Substitutions in a minibinder against a Sphingomonas 2OG-Fe(II) oxygenase

The target was a 2OG-Fe(II) oxygenase from Sphingomonas, possibly one domain of it: MSGNAPVFIRHDFLDEATADGLLDYALAHREAFQSTRIGIKDRAREDPQNRISVASRDLGPFRPLLNDMVAAGVPEMLTALAMTPISIAKIELEVVAHGDGAFYSRHIDLNPHRQAATIRALSGVYYFHARPRAFSGGALRLYPSATGATDKFINVDPAHNSLAVFPSWVVHEVMPVRCPSNRFEDSRFSVNCWVHVLRKPG

The starting design was a 77-residue minibinder: MEISFEELADRLRKRLKEEGDTGKPISIKKEGNIITIQVGDKTIKVDEKILIAGKKFKTKEDLIDFLVDMFFLTRNR

Here is the predicted structure of the unmutated complex.
Amino acid sequence: MSGNAPVFIRHDFLDEATADGLLDYALAHREAFQSTRIGIKDRAREDPQNRISVASRDLGPFRPLLNDMVAAGVPEMLTALAMTPISIAKIELEVVAHGDGAFYSRHIDLNPHRQAATIRALSGVYYFHARPRAFSGGALRLYPSATGATDKFINVDPAHNSLAVFPSWVVHEVMPVRCPSNRFEDSRFSVNCWVHVLRKPG
Amino acid sequence: MEISFEELADRLRKRLKEEGDTGKPISIKKEGNIITIQVGDKTIKVDEKILIAGKKFKTKEDLIDFLVDMFFLTRNR
Repeated sequence: MSGNAPVFIRHDFLDEATADGLLDYALAHREAFQSTRIGIKDRAREDPQNRISVASRDLGPFRPLLNDMVAAGVPEMLTALAMTPISIAKIELEVVAHGDGAFYSRHIDLNPHRQAATIRALSGVYYFHARPRAFSGGALRLYPSATGATDKFINVDPAHNSLAVFPSWVVHEVMPVRCPSNRFEDSRFSVNCWVHVLRKPG
Repeated sequence: MEISFEELADRLRKRLKEEGDTGKPISIKKEGNIITIQVGDKTIKVDEKILIAGKKFKTKEDLIDFLVDMFFLTRNR
């Protein structure tokens, strides 16, 4: 390896009919998408200087499907990412649309709040979009933070029907999206898939 | 933000005791931006500059909690 941040990528994660169905579902439920926030629970606030996108927690019939697909993959992900075995406490799912000018500045998904009953251990991002792709940019940029490697980064292309998984302590960002039409159906869509573990009291 | 390596070591010892894993030596050092955390033969290195650029930790305790959680989730070698 060239010292890049550890990432696990599964292409063709869903069958094509299911991936098409997920896009149809997101488009049919556009009204469920709200401006994204930064922060924890009821203290989360919109922060357009650091994050611009819209998100929904309404995945309908795709919630249990994605939950089960991700859960089944966890042992392989942990091995590939050099992580210790975990017991899944829950899988947190959120669908996000990045339209024209959307981005997410450098951040870490592992929350530091010691009062939380669970913590995020794996961060997955499942990508889907209309084909042909109607946007450019929007790479997931990962920065090594825990390995003592160089200051290098890796870009992950938001390839349709792929799942990218990394440890939740890895610093990352979503590079700016250009979507000339700025139509919702032309957005960079993703499903955030956070795998949680029970936090031991310390 | 500057953290106490003594406090980080104390938190690691507490976590190890809770898991029944006592008696391992703990060494924490910083050379440039690289923090090296060693417990027994398990060693993890963190580039503090990259970490701080990626997240604004509100307190020193939040950063310590993060480092402890990361250490125990990472497989050694």

The site consisted mostly of target loops. The binder's third helix laid Phe66, Met70 and Leu73 against a hydrophobic patch formed by target Ile108, Leu110, Ala121 and Trp169, while binder Asp65 and Asp69 paired with target Arg114 and Arg199. The end of that helix and the following loop hydrogen-bonded to target Ala82 through Thr84, and the second helix rested on target Val171.

All structures and binding changes here came from computational prediction, and none was measured. Each mutant was built on and compared with the reference, the best design up to that point, and its substitutions were carried forward only if it became the new reference.

K14F+G54R was predicted to impair binding. Binder Phe14 still touched target Gly202 but lacked the lysine's hydrogen bond to its backbone. In the second helix, Arg54 pressed against target Arg106, bringing two positive charges together. Either change could have been responsible.

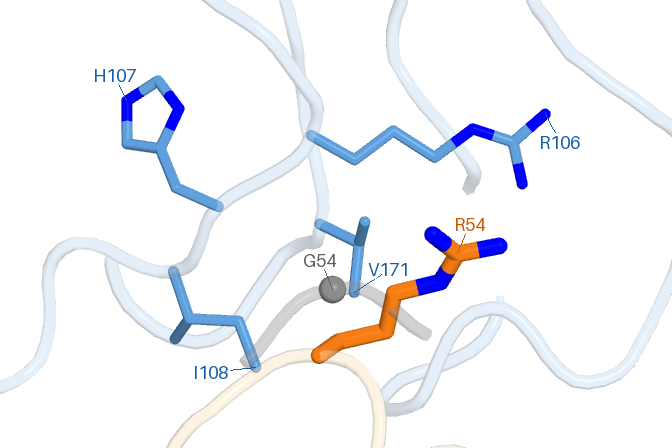
G54R beside target Arg106, His107, Ile108 and Val171, with the old residue in gray, the new in orange and the target in blue. In every panel, a dashed line is a polar contact in that particular model; a bond that most other predictions lack is treated as absent in the text.

G20A+I50P+G54K+D69Y left predicted binding about the same. Binder Tyr69 traded the aspartate's salt bridge with target Arg199 for packing on that residue and a hydrogen bond to the backbone of target Lys200. Binder Pro50 lost most of the isoleucine's contact with target Val171, and neither Ala20 nor Lys54 engaged the target. The binder also shifted, and gains and losses may have cancelled.

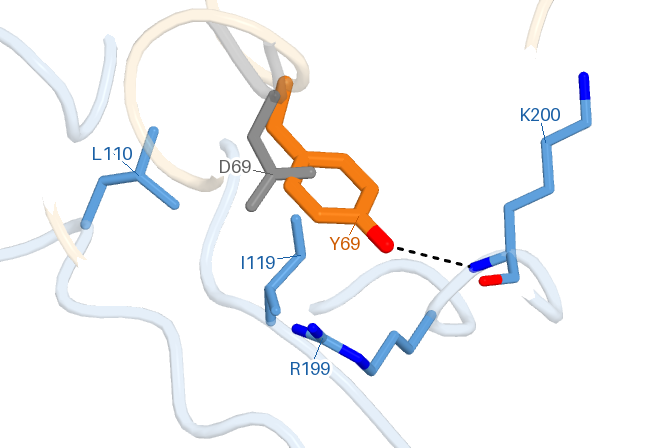
D69Y among target Leu110, Ile119, Arg199 and Lys200.

M70L+R75I was predicted to impair binding severely. Binder Arg75 had packed against target Ala82 and Met83 and hydrogen-bonded to both backbones, and Ile75 kept none of this. Leu70 met target Leu110 in place of Trp169. As the binder moved, its Phe66 also left Trp169, and its Phe72 and Leu73 each lost a hydrogen bond to target Thr84. Disturbing both the hydrophobic patch and the backbone pairing probably explained the size of the loss.

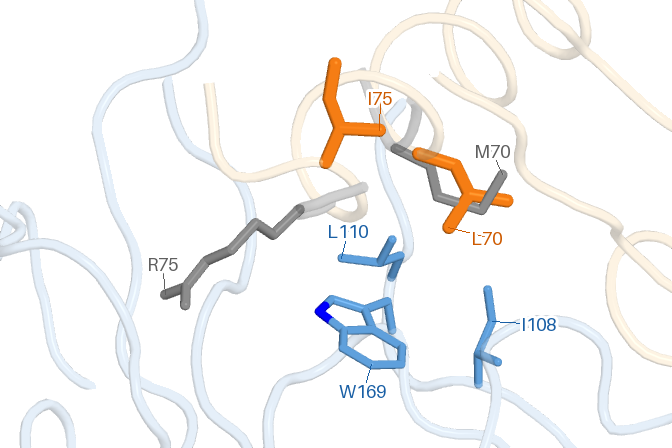
R75I and M70L with target Ile108, Leu110 and Trp169, the old binder superimposed on the new pose.

For I35V+D47P, the prediction was weaker binding. Binder position 35 was away from the interface. Pro47 packed against target Ser145 and Gly148, where the aspartate had only grazed Ser145, but binder Lys14 and Asp65 lost packing elsewhere. Proline lacks a backbone NH and may have suited this strand poorly.

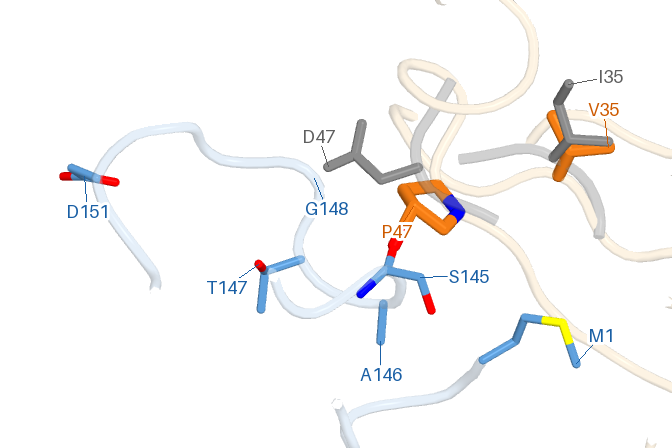
D47P and I35V with the target loop from Ser145 to Gly148.

E19A+G54A was predicted to improve binding and became the reference. Binder Gly54 had only brushed the target, whereas the alanine's methyl group settled against target Ile108 and Val171. Ala19 merely gave up a marginal contact with target Lys200. Ala54 was thus the likelier contributor, plausibly by filling a small hydrophobic gap and steadying its helix, though it was not tested alone.

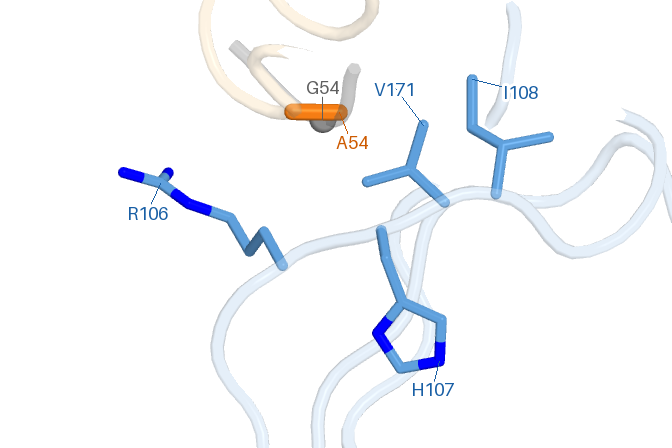
G54A with target Arg106, His107, Ile108 and Val171.

R15Q+R75Q impaired predicted binding. Binder position 15 was peripheral with either residue. Gln75 preserved the backbone pairing with target Ala82 and the packing on Ala82 and Met83, but lost the arginine's hydrogen bond to the Met83 backbone, a possible source of the cost.

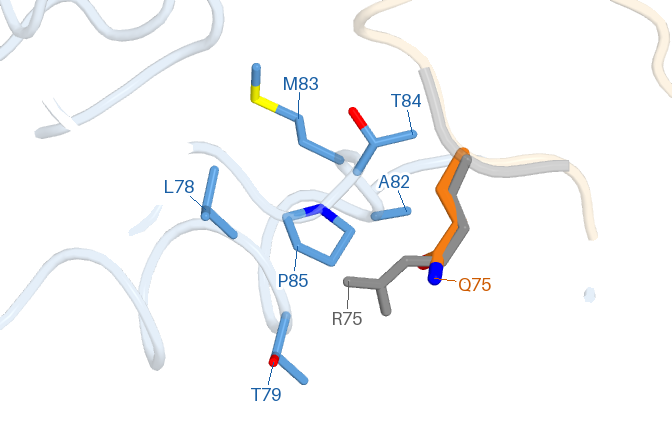
R75Q near target Ala82, Met83 and Thr84.

R15T+V46Q+K56W+D69W made no clear difference to predicted binding. Binder Trp56 reached target Arg106 and Val171 as well as Ile108, which the lysine had already touched, but binder Ala54 lost its hold on Ile108. Trp69 packed on target Ile119, Val197 and Arg199, and binder Asp65 took over the salt bridge to Arg199. Binder positions 15 and 46 had little contact. In this combination, the extra aromatic bulk seemed mainly to redistribute contacts.

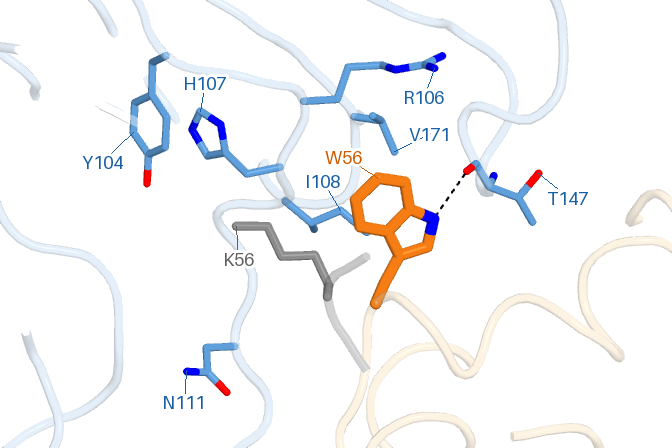
K56W with target Arg106, Ile108, Val171 and their neighbors.

Binding was predicted to suffer with D47L+R75G. In the reference, binder Asp47 made a backbone hydrogen bond with target Ser145, which Leu47 exchanged for packing on target Gly148 and Ala149. Gly75 kept the backbone bond to target Ala82 but lost the arginine's other contacts. Either site could have accounted for the decline.

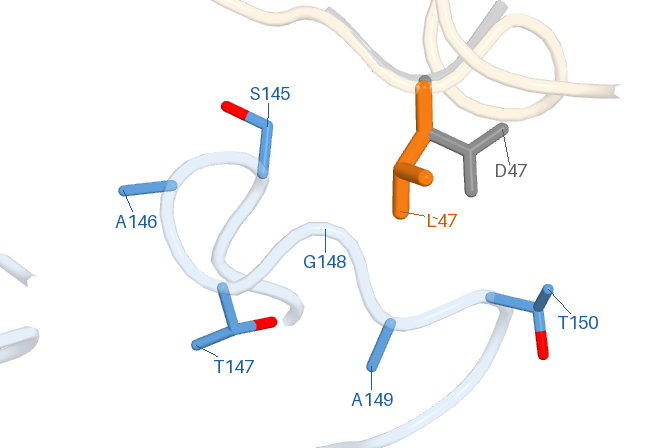
D47L along the target loop from Ser145 to Thr150.

A19E+N33D+T43K+D69Y was predicted to improve binding, and this mutant became the reference, with Glu19 restored. Only Tyr69 touched the target. It gave up the salt bridge, packed on target Pro112, Ile119 and Arg199, and hydrogen-bonded to the backbone of target Lys200, while binder Asp65 and Phe66 gained contact with Pro112. A ring tipped with a hydroxyl appeared to suit this partly nonpolar spot. However, D69Y had also been in an earlier neutral mutant, so its benefit may have depended on context, or the other substitutions may have helped.

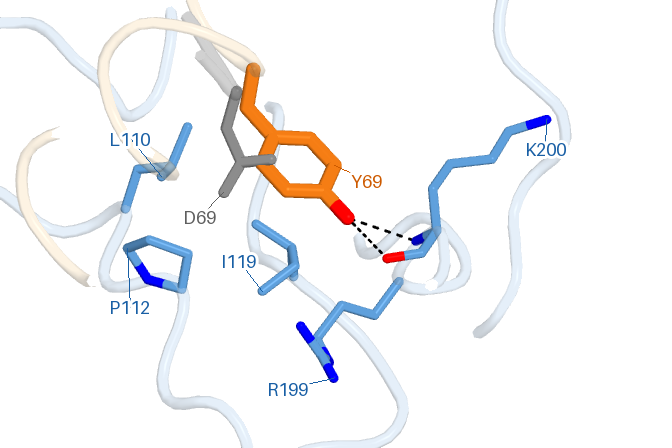
D69Y with target Leu110, Pro112, Ile119, Arg199 and Lys200.

With D10E+L63Y, predicted binding was essentially unchanged. Neither binder position had a lasting contact with the target before or after.

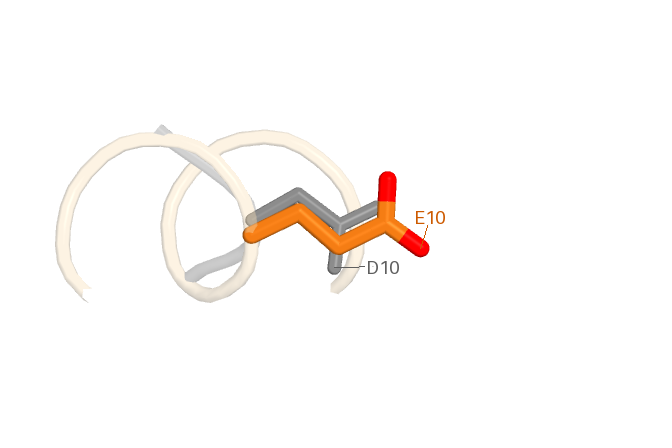
D10E, with no target residue near enough to draw.

D21E+I64V was predicted to impair binding. Both substitutions were conservative and outside the interface. Binder Arg15 left target Lys200 and replaced binder Arg11 near target Arg114, but the contacts offered no clear explanation.

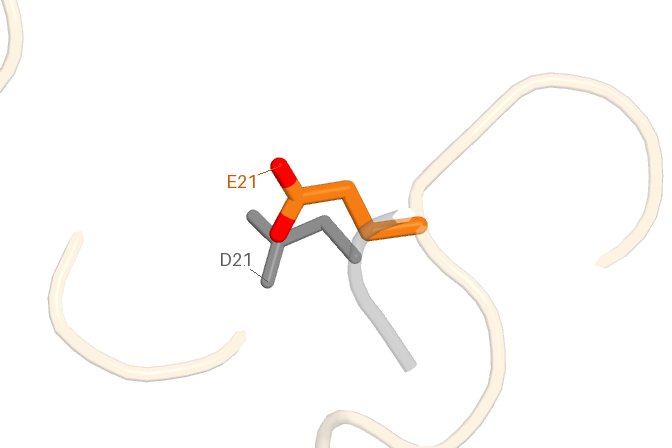
D21E, with no target residue in range.

I52K+L63Y improved predicted binding and was kept as the reference. Neither residue made steady contact with the target, so the interface did not explain the gain. Because L63Y had been neutral alongside D10E, Lys52 or the pairing was the likelier cause, perhaps through an effect on the binder's own fold.

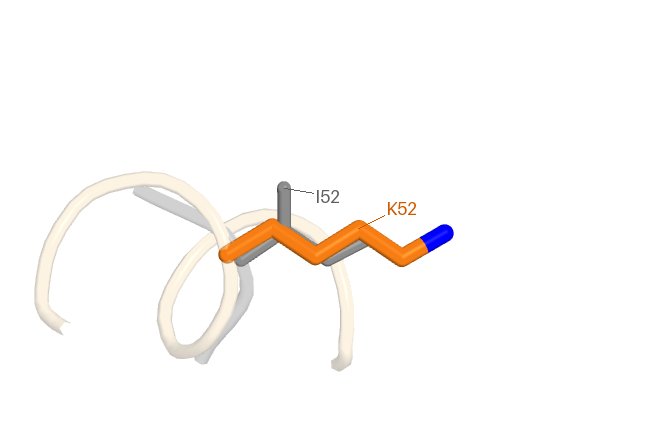
I52K, with no target residue close enough to show.

I34P+D65Q was predicted to weaken binding. Binder Asp65 by now bridged both target Arg114 and Arg199. The uncharged Gln65 lost both salt bridges, although it stayed on target Pro112 and hydrogen-bonded to the backbone of target Gly202. Pro34 lay off the interface but may have disturbed the binder's second strand, so the lost charge could not be blamed alone.

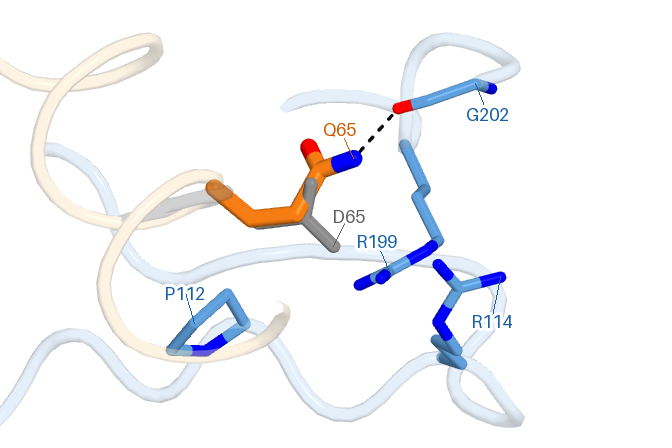
D65Q with target Pro112, Arg114, Arg199 and Gly202.

I34L+D65E had little effect on predicted binding. Binder Leu34 made no steady contact, and Glu65 kept target Pro112 but formed neither salt bridge, while binder Lys14 gained packing on target Gly202. The bridges therefore looked dispensable, suggesting that the preceding mutant had suffered from the proline or from removing negative charge near the arginines.

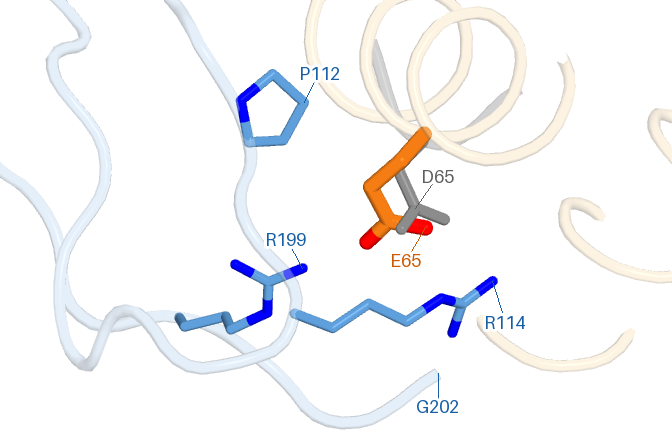
D65E with target Pro112, Arg114, Arg199 and Gly202.

K45L+D65E also left predicted binding level. This time binder Glu65 retained the bridge to target Arg199, Leu45 packed on target Ala146, and binder Lys14 hydrogen-bonded to target Gly202. These added contacts at the rim brought no net advantage.

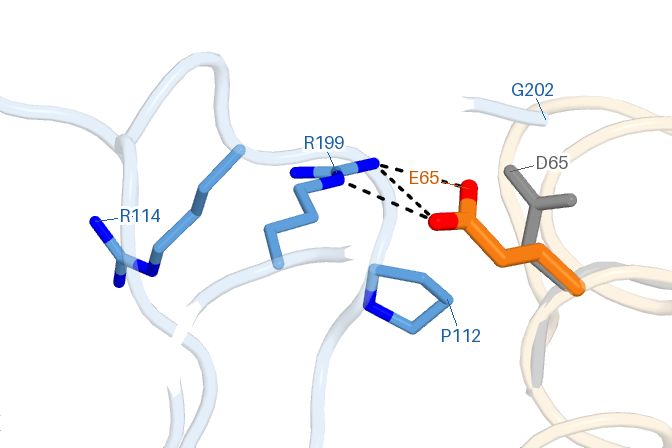
D65E in this mutant, beside target Pro112, Arg114, Arg199 and Gly202.

K45Q+K55E+F66L+L73V was predicted to impair binding greatly. Binder Phe66 had spanned target Ile108, Leu110, Pro112 and Trp169, whereas Leu66 reached only Leu110. Val73 lost target Ala121 and one hydrogen bond to target Thr84, and binder Tyr69 and Phe72 lost their hydrogen bonds too. Gln45 stayed peripheral, and Glu55 packed on target Ile108. Shrinking two central hydrophobic residues was the most plausible cause, though neither was changed alone.

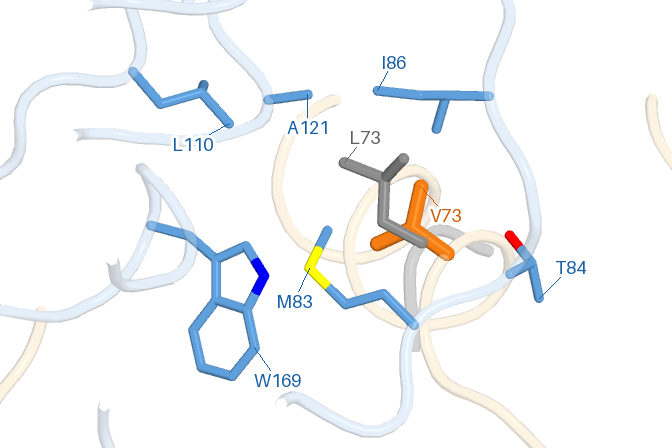
L73V with target Thr84, Ala121, Trp169 and nearby residues.

The best design was the I52K+L63Y mutant, which differed from the start by N33D+T43K+I52K+G54A+L63Y+D69Y and was predicted to bind far better, with a confidently modelled interface: MEISFEELADRLRKRLKEEGDTGKPISIKKEGDIITIQVGDKKIKVDEKILKAAKKFKTKEDYIDFLVYMFFLTRNR

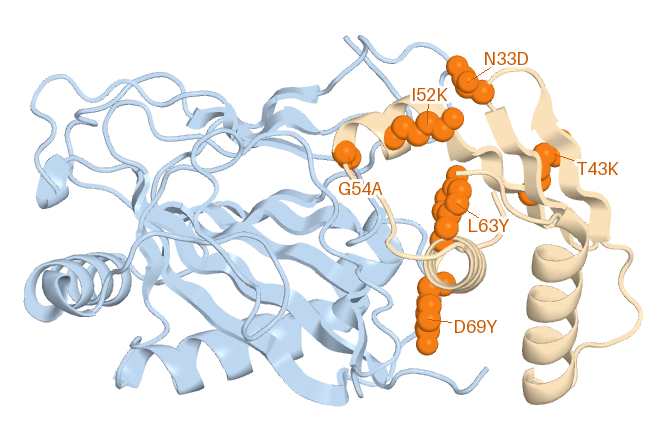
The final complex, with the target in pale blue, the binder in pale orange and side chains that differ from the start as orange spheres.

Overall, the predictions favored a binder whose third helix covered the target's Ile108, Leu110, Ala121 and Trp169 with large hydrophobic side chains, here Phe66, Met70 and Leu73, and then paired backbones with target Ala82 and Thr84. They favored arginine at binder position 75, since every mutant replacing it fared worse, although each carried a second substitution. The improved designs placed a small Ala54 against target Ile108 and Val171, and later Tyr69 between target Ile119 and the Lys200 backbone. Binder position 65 accepted either acidic residue near target Arg114 and Arg199, and Asp47 was best retained beside target Ser145. The changes to avoid, all inferred from combined substitutions, were smaller side chains at binder positions 66 and 73, leucine at 70, prolines in the strands, and an arginine at 54 crowding target Arg106.